# Designing a nanobody against a DUF1259 protein

Our target is a DUF1259 domain-containing protein from Bacillales, or possibly one domain of it.

Target sequence: MSQLEETAKKFGDILGVEAEADSEKGVVEAPKPRDLNVTVQGRPFKSELDMEIHFEALEDDGTALNHAEIVLLPEEVPDFTRALGENDLTISALHNHWLFAEPSIMYLHVQSVEKPEDFAKKLAASFKALKT

Starting nanobody, numbered sequentially along the chain: QVQLQESGGGLVQAGGSLRLSCAASGSISNPIFVGWYRQAPGKQRELVAAIIGGRYILYANSVKGRFTISRDNAANTVYLQMNSLKPEDTAVYYCNVDLNIGLSGAGDYWGQGTQVTVSS

This is the structural model for those sequences.
Amino acid sequence: MSQLEETAKKFGDILGVEAEADSEKGVVEAPKPRDLNVTVQGRPFKSELDMEIHFEALEDDGTALNHAEIVLLPEEVPDFTRALGENDLTISALHNHWLFAEPSIMYLHVQSVEKPEDFAKKLAASFKALKT
Amino acid sequence: QVQLQESGGGLVQAGGSLRLSCAASGSISNPIFVGWYRQAPGKQRELVAAIIGGRYILYANSVKGRFTISRDNAANTVYLQMNSLKPEDTAVYYCNVDLNIGLSGAGDYWGQGTQVTVSS
Repeated sequence: MSQLEETAKKFGDILGVEAEADSEKGVVEAPKPRDLNVTVQGRPFKSELDMEIHFEALEDDGTALNHAEIVLLPEEVPDFTRALGENDLTISALHNHWLFAEPSIMYLHVQSVEKPEDFAKKLAASFKALKT
Repeated sequence: QVQLQESGGGLVQAGGSLRLSCAASGSISNPIFVGWYRQAPGKQRELVAAIIGGRYILYANSVKGRFTISRDNAANTVYLQMNSLKPEDTAVYYCNVDLNIGLSGAGDYWGQGTQVTVSS
């Protein structure tokens, strides 16, 4: 099992999902669904309700470039951002993607350079601030 | 339905040790998150230690090197060994088991808490 595949397994185990390694690109993705019922302008909306969690550029020392895009309800933002700060995670963006969503939804981006398993542990602990 | 019961709290002098236990009743199937939180008066509840994804351990910076989380799968019990206790560790300690890290709205279980008081 390659270093990439071993790291992907740890990443997925911590996040509670199956992580998929792309050996050609050196990227690992671990999408984690949220159970949210959202409409946009009265239409069912499903396409961006997974939290997109991944890493790339894994080095021999086990560090990588980590990133997550986390779909949030607006009421979750204060507690979730506090939890990220307590876990020393860097927020790179917080914004809307969609107008006229019901309920309203936000997207938050987190990044780091560290071991993917360390990023995953801190992110998973931060998810405790999410209600759904 | 899962019920969690903490035990092992009490009064101890600074520098002392305590061991907290959390016994689970009911069926627990592969929890993603098992951990300990604490809440001091007037403060927000904070994570102390967790076992995530079955075996990956995370500690709060304030307790690293002094506290050890462990579990006994056969006894369905989680432990927190607290050494070199400080007055700042005084809090109600809560056991938490989360089957899906709060993302499905189900499977997030909390105990009633046990008081730990560290005197100077």

However plausible they look, the structures and binding effects here are all computed, and none is measured.

## CDR1, CDR2 and the target's helices

Our first step changes the nanobody's leucine 58 to phenylalanine, and the mutation is predicted to be harmless, with no real gain. Leu58, in CDR2, only grazes the target's Asn87, Lys121, Lys122 and Ala125, whereas the larger ring settles against Asn87, Lys122 and Ala125. The nanobody's framework also picks up contacts, including a hydrogen bond from Gln44 to target Arg82, while its Phe33 loses touch with target Ala125. Notice that added contact need not mean a better rank. The starting design remains the parent sequence, the one we build on.

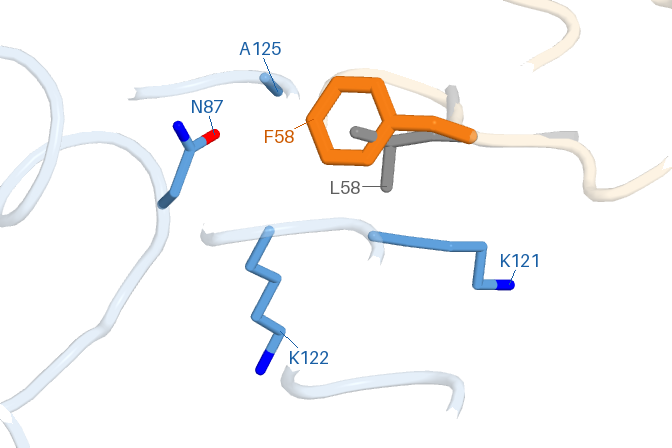
Leucine 58 to phenylalanine is shown with the old side chain in gray, the new one in orange, and target Asn87, Lys121, Lys122 and Ala125 in blue. These views use one predicted model apiece and draw its polar contacts as dashes; the text counts only contacts that most of the models share.

Next we change phenylalanine 33 to isoleucine, in CDR1, and the design ranks far lower. In the parent sequence, the ring lies against the target's Ala125 and Lys128. With isoleucine, the nanobody cannot be placed reliably on the target. Both side chains are hydrophobic, so the size or flat face of the ring probably matters. We keep Phe33.

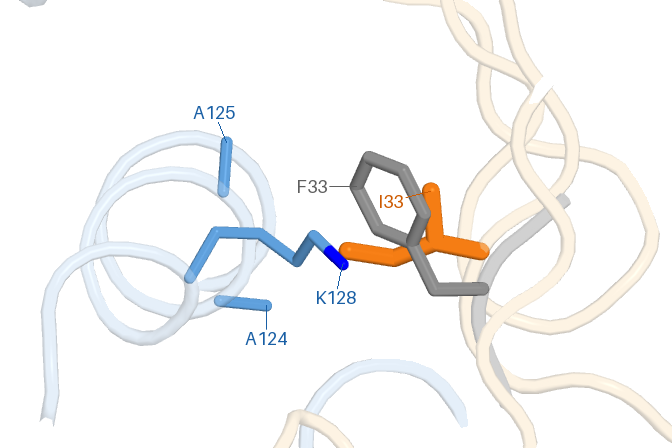
Phenylalanine 33 to isoleucine appears beside target Ala124, Ala125 and Lys128.

In CDR2, we pair isoleucine 52 to asparagine with isoleucine 57 to arginine, a step predicted to be very harmful. Ile52 rests on the target's Ile14 and Lys121, and Ile57 makes a backbone hydrogen bond to that same lysine. The variant has no dependable binding geometry. A polar amide may be a poor partner for target Ile14, and an arginine may be unwelcome near a lysine, but we cannot separate the two effects. Neither mutation goes forward.

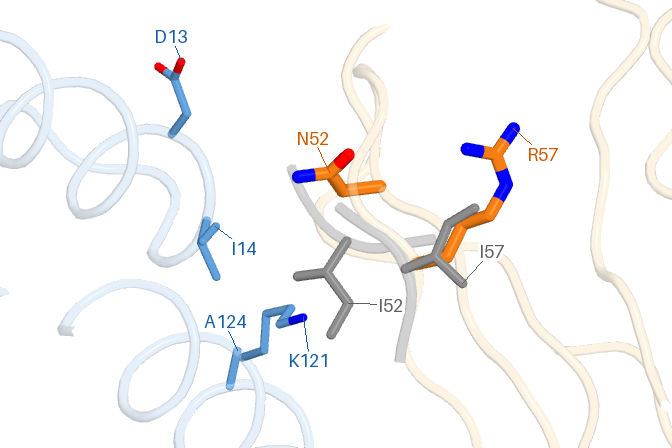
Isoleucine 52 to asparagine and isoleucine 57 to arginine are laid onto the earlier design's pose, near target Asp13, Ile14, Lys121 and Ala124.

## The CDR3 patch and the edge of CDR2

Now we change glycine 102 to aspartate and leucine 103 to phenylalanine, both in CDR3. This design ranks higher. Leu103 touches the target's Lys32 and Met51, and Phe103 keeps both while reaching Arg34, Phe127 and Leu130. Position 102 stays marginal: glycine skims target residues Leu130 to Thr132, and aspartate skims only Lys131. Elsewhere, the nanobody's Asp98 gains a salt bridge to target Lys131, and its Gln44 a hydrogen bond to target Arg82.

An aromatic ring plausibly suits this patch of hydrophobic groups and long lysine and arginine stems, although the gain belongs to the pair of mutations. Both enter the parent sequence.

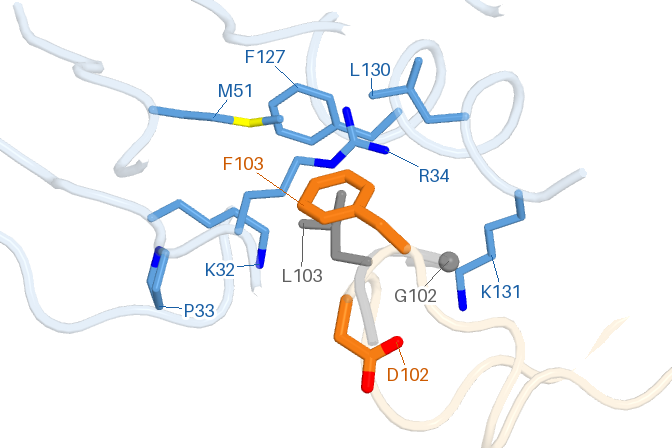
Leucine 103 to phenylalanine and glycine 102 to aspartate are drawn among target Lys32, Arg34, Met51, Phe127, Leu130 and Lys131.

On this background we repeat leucine 58 to phenylalanine, and the rank hardly moves. The ring again turns glancing contacts with target Asn87 and Ala125 into closer packing and adds Lys122, while the nanobody's Leu47 meets target Ala125. Extra bulk here seems to buy little in either background, so we stay with leucine.

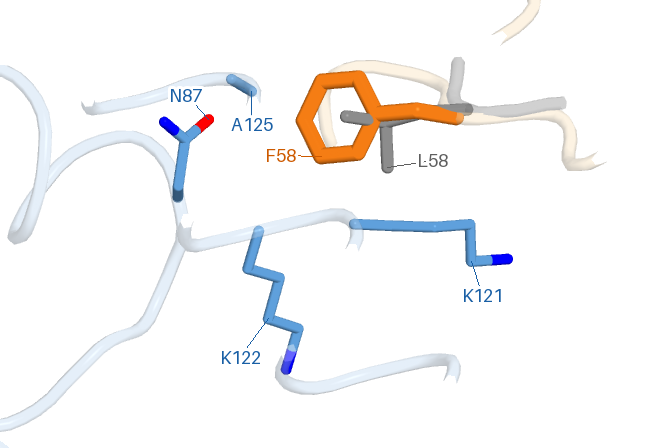
Leucine 58 to phenylalanine faces target Asn87, Lys121, Lys122 and Ala125.

Changing isoleucine 101 to valine together with phenylalanine 103 to leucine is predicted to be very harmful. Val101 keeps isoleucine's backbone hydrogen bond to target Lys32 and its packing against Ala124, Phe127 and Lys128. Leu103 covers most of the ring's patch but lets go of target Lys32. The nanobody also loses the hydrogen bond from Gln44, although its Asp98 gains packing against target Lys128 and its Asp102 a backbone hydrogen bond to target Lys131.

These modest shifts do not fully explain so large a drop. Perhaps two smaller side chains fill the same space less snugly. We retain Ile101 and Phe103.

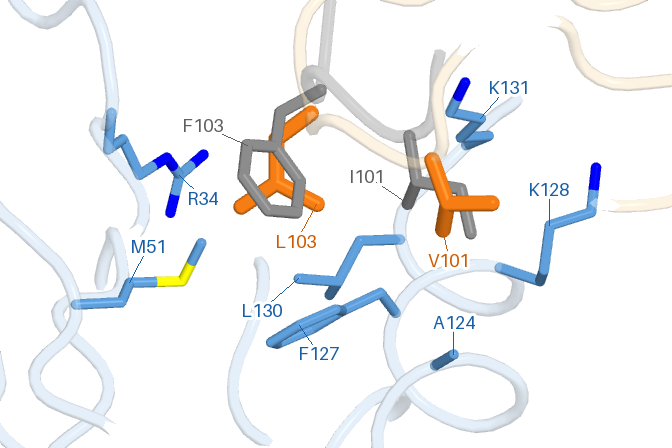
Phenylalanine 103 to leucine and isoleucine 101 to valine are shown with target Arg34, Met51, Ala124, Phe127, Lys128 and Leu130.

## Positions across the three loops

The next step takes tyrosine 56 to leucine and isoleucine 57 to leucine, and it ranks far below the parent sequence. Tyr56, in CDR2, lies across the target's Lys10, Ile14 and Lys121, and no trustworthy complex emerges for the variant. Because position 57 bonds through its backbone, which leucine also has, the missing ring is the likelier cause, though this step cannot prove it. We drop both mutations.

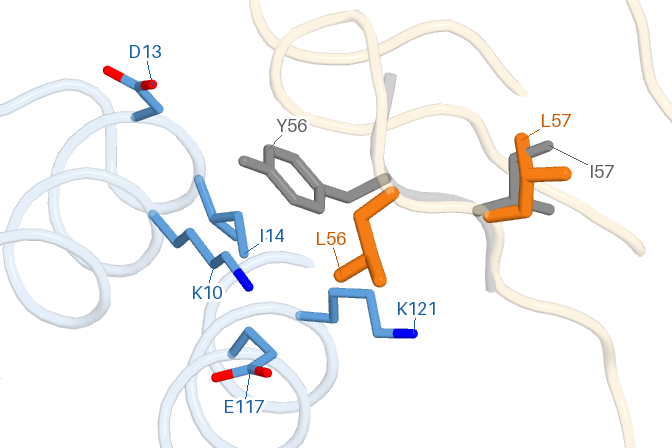
Tyrosine 56 to leucine and isoleucine 57 to leucine are overlaid on the earlier pose, beside target Lys10, Ile14, Glu117 and Lys121.

With tyrosine 56 to lysine and phenylalanine 103 to asparagine, the design ranks much lower, and its placement becomes uncertain. Lysine would bring a positive charge near the target's Lys10 and Lys121. Asparagine would offer a small polar group where the ring covers target Met51, Phe127 and Leu130. Either could be costly, and we keep neither.

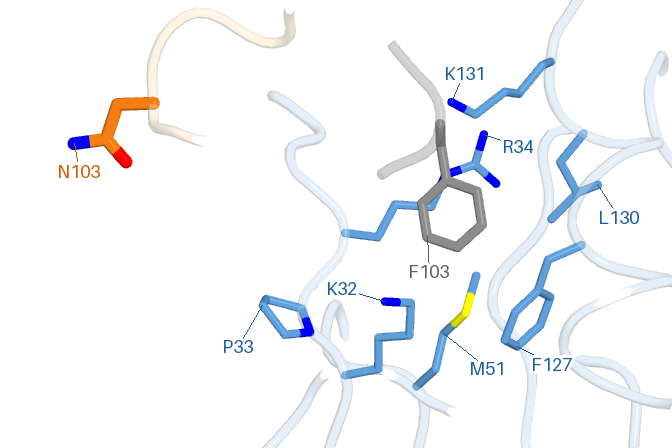
Phenylalanine 103 to asparagine is laid onto the earlier pose, among target Lys32, Arg34, Met51, Phe127 and Leu130.

Further along CDR3, alanine 106 to valine is predicted to be harmless, leaving the rank about level. Neither side chain makes lasting contact with the target, so the added carbons presumably have nothing to bury against. The parent sequence stands.

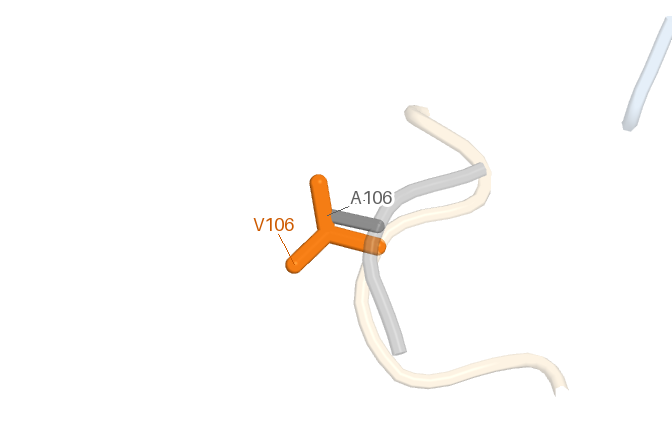
Alanine 106 to valine is shown with no target residue close enough to draw.

We then combine tyrosine 56 to leucine with alanine 106 to leucine, and the pair is predicted to be severely harmful. The variant finds no convincing position on the target. Since Ala106 has no steady contact and tolerates valine, suspicion falls on removing the ring from target Lys10, Ile14 and Lys121. Both mutations are set aside.

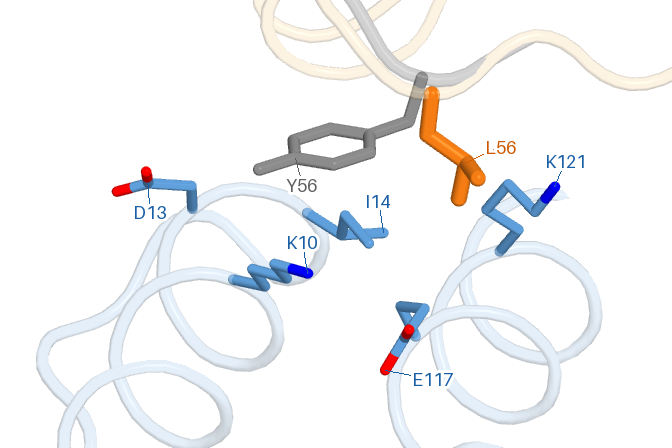
Tyrosine 56 to leucine is superimposed on the earlier pose, near target Lys10, Asp13, Ile14 and Lys121.

Isoleucine 32 to asparagine, in CDR1, comes with tyrosine 56 to valine, and the result ranks far lower. The nanobody's Ile32 only brushes target Asp13, Ile14 and Gly16, so it seems to have less to lose than Tyr56. We have no reliable structure to inspect, but valine is probably too short to span the surface that tyrosine covers. We leave both behind.

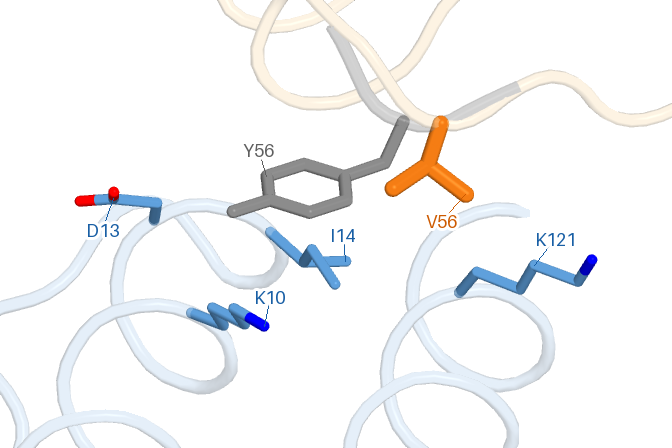
Tyrosine 56 to valine appears with target Lys10, Asp13, Ile14 and Lys121.

When we change alanine 106 to lysine, the design ranks about the same. Where alanine makes no steady contact, the longer side chain just reaches target Lys131. This position seems peripheral enough to accept a charge as readily as a small hydrophobic group. Alanine stays.

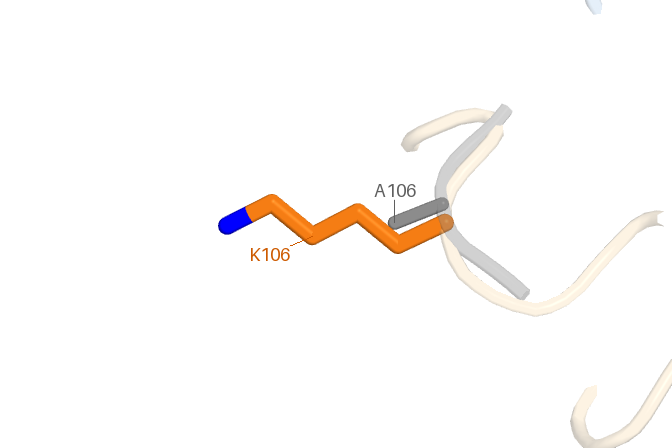
Alanine 106 to lysine is shown without target residues, none being near enough to draw.

Our next step, phenylalanine 33 to methionine with phenylalanine 103 to aspartate, is predicted to be strongly harmful. Phe33 leans on target Lys128, Phe103 covers the patch around target Met51, and without them no clear binding mode is found. Methionine lacks the flat ring. Aspartate might seem attractive near target Lys32 and Arg34, but it would also put a charge against hydrophobic residues. We cannot divide the blame, and both rings remain.

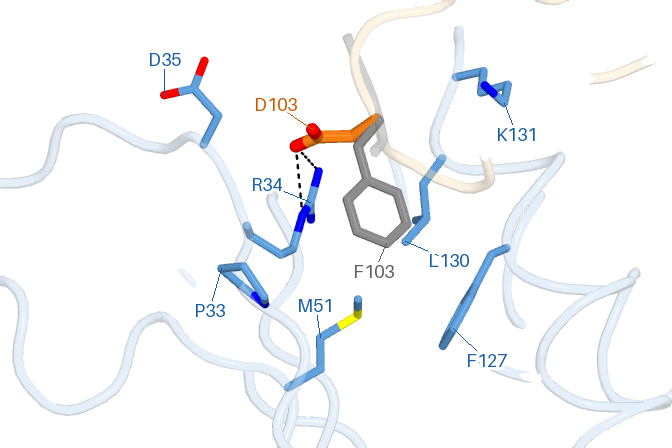
Phenylalanine 103 to aspartate is drawn with target Arg34, Asp35, Met51, Phe127, Leu130 and Lys131.

## Around the target's Ile14 and Lys121

Glycine 53 to phenylalanine, in CDR2, ranks far lower. Gly53 sits in light contact with target Asp13 and Ile14, and the variant cannot be positioned with confidence. There may be no room for a ring, or the loop may need a backbone shape that glycine adopts more easily. We keep the glycine.

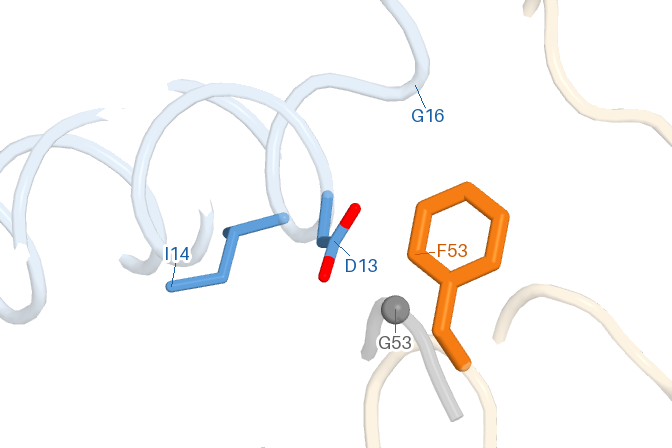
Glycine 53 to phenylalanine is shown next to target Asp13, Ile14 and Gly16.

In CDR1, isoleucine 32 to glutamine is predicted to be helpful. Where isoleucine merely skims target Asp13, Ile14 and Gly16, glutamine hydrogen bonds to the backbone of Ile14 and Leu15. A target helix ends here, and helix ends often expose carbonyl groups, so a long side chain carrying an amide is a plausible match. This mutation comes alone, which lets us credit it with the gain. Gln32 joins the parent sequence.

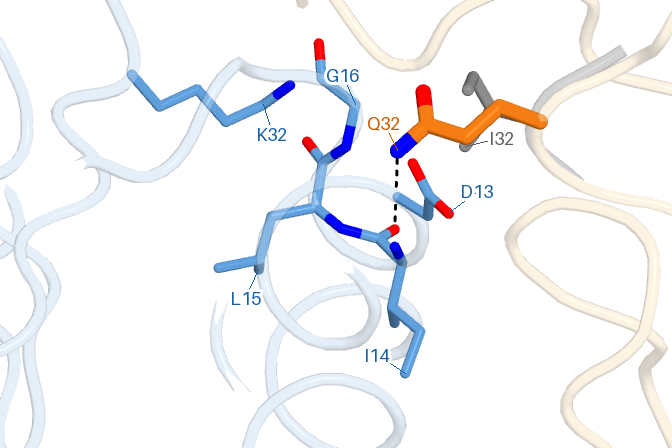
Isoleucine 32 to glutamine in the nanobody appears beside target Asp13, Ile14, Leu15, Gly16 and Lys32.

Now we take tyrosine 56 to phenylalanine, which is predicted to be harmless and ranks level with the parent sequence. Phenylalanine lies against target Lys10, Ile14 and Lys121, just as tyrosine does. The hydroxyl therefore looks dispensable, which fits the idea that the earlier replacements suffer from losing the ring. With nothing gained, Tyr56 stays.

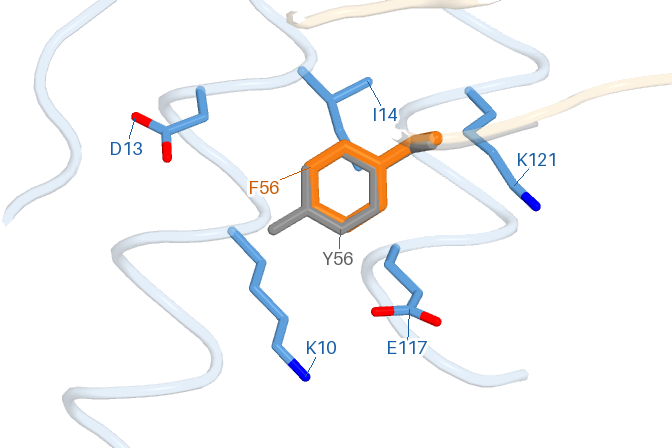
Tyrosine 56 to phenylalanine faces target Lys10, Asp13, Ile14, Glu117 and Lys121.

Pairing glutamine 32 to serine with isoleucine 57 to tyrosine gives a design that ranks lower. Serine loses the hydrogen bonds to target Ile14 and Leu15 and makes no steady contact, while Tyr57 keeps the backbone bond to target Lys121. Elsewhere, the nanobody's Arg55 gains a salt bridge to target Asp13, and its Ile101 slips off target Lys128. Serine's short reach is a reasonable explanation, though the tyrosine may contribute. Neither is carried forward.

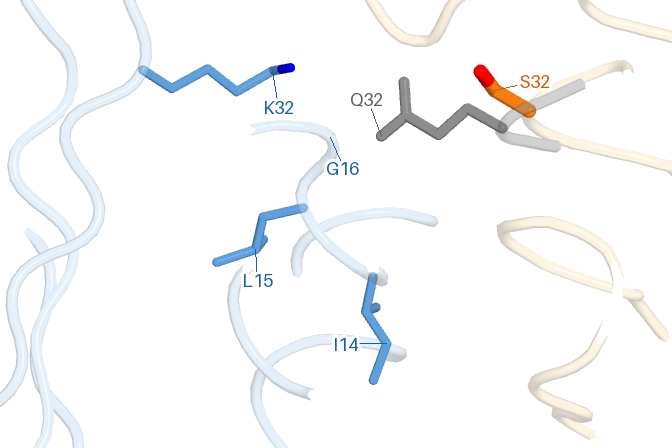
Glutamine 32 to serine in the nanobody is shown with target Ile14, Leu15, Gly16 and Lys32.

Isoleucine 57 to valine leaves the rank essentially unchanged. The backbone hydrogen bond to target Lys121 persists, as it does with tyrosine, suggesting that the main chain does the work here. We keep isoleucine.

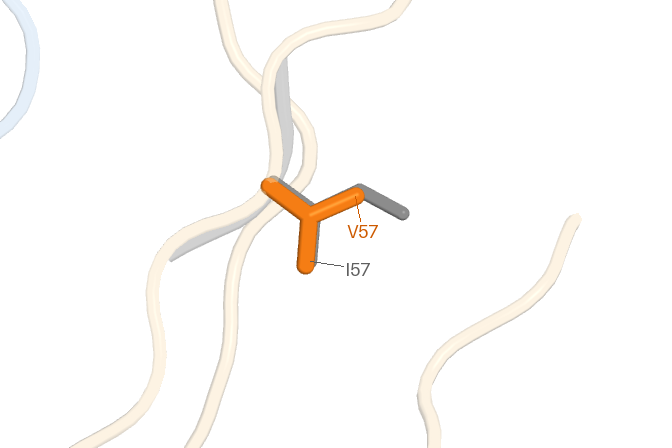
Isoleucine 57 to valine is shown with no target residue within drawing range.

## The whole interface

The best design carries isoleucine 32 to glutamine, glycine 102 to aspartate and leucine 103 to phenylalanine. It ranks far higher than the starting nanobody, and its interface is predicted with confidence.

Its sequence: QVQLQESGGGLVQAGGSLRLSCAASGSISNPQFVGWYRQAPGKQRELVAAIIGGRYILYANSVKGRFTISRDNAANTVYLQMNSLKPEDTAVYYCNVDLNIDFSGAGDYWGQGTQVTVSS

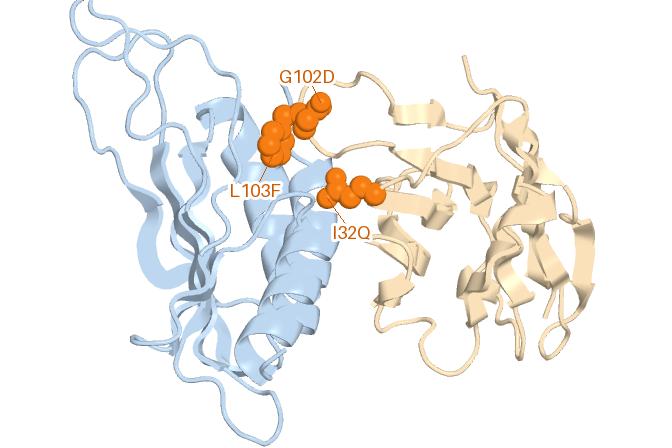
The final complex has the target in pale blue and the nanobody in pale orange, with side chains that differ from the start as orange spheres.

So what does this target want from a binder? The predictions favor aromatic rings at three nanobody positions: Phe33 against target Lys128, tyrosine or phenylalanine at 56 across target Lys10, Ile14 and Lys121, and Phe103 on the patch around target Met51, Phe127 and Leu130. At position 32 they favor glutamine, a hydrogen bond donor long enough to reach the end of the target's helix.

In the modelled complex, the nanobody's Ile52 and Ile101 add hydrophobic packing, and the backbones of 57 and 101 bond to target Lys121 and Lys32. Its Asn96, Asp98 and Asp108 meet target Lys128 with a hydrogen bond and salt bridges, and its Gln44 bonds to target Arg82, although no step tests these polar residues.

The predictions argue against trading the rings for aliphatic, polar or charged side chains, with the caution that much of that evidence comes from paired mutations. They also argue against a bulky residue in place of Gly53. Positions 57, 58 and 106 tolerate the single mutations we have seen, but none of those improves predicted binding.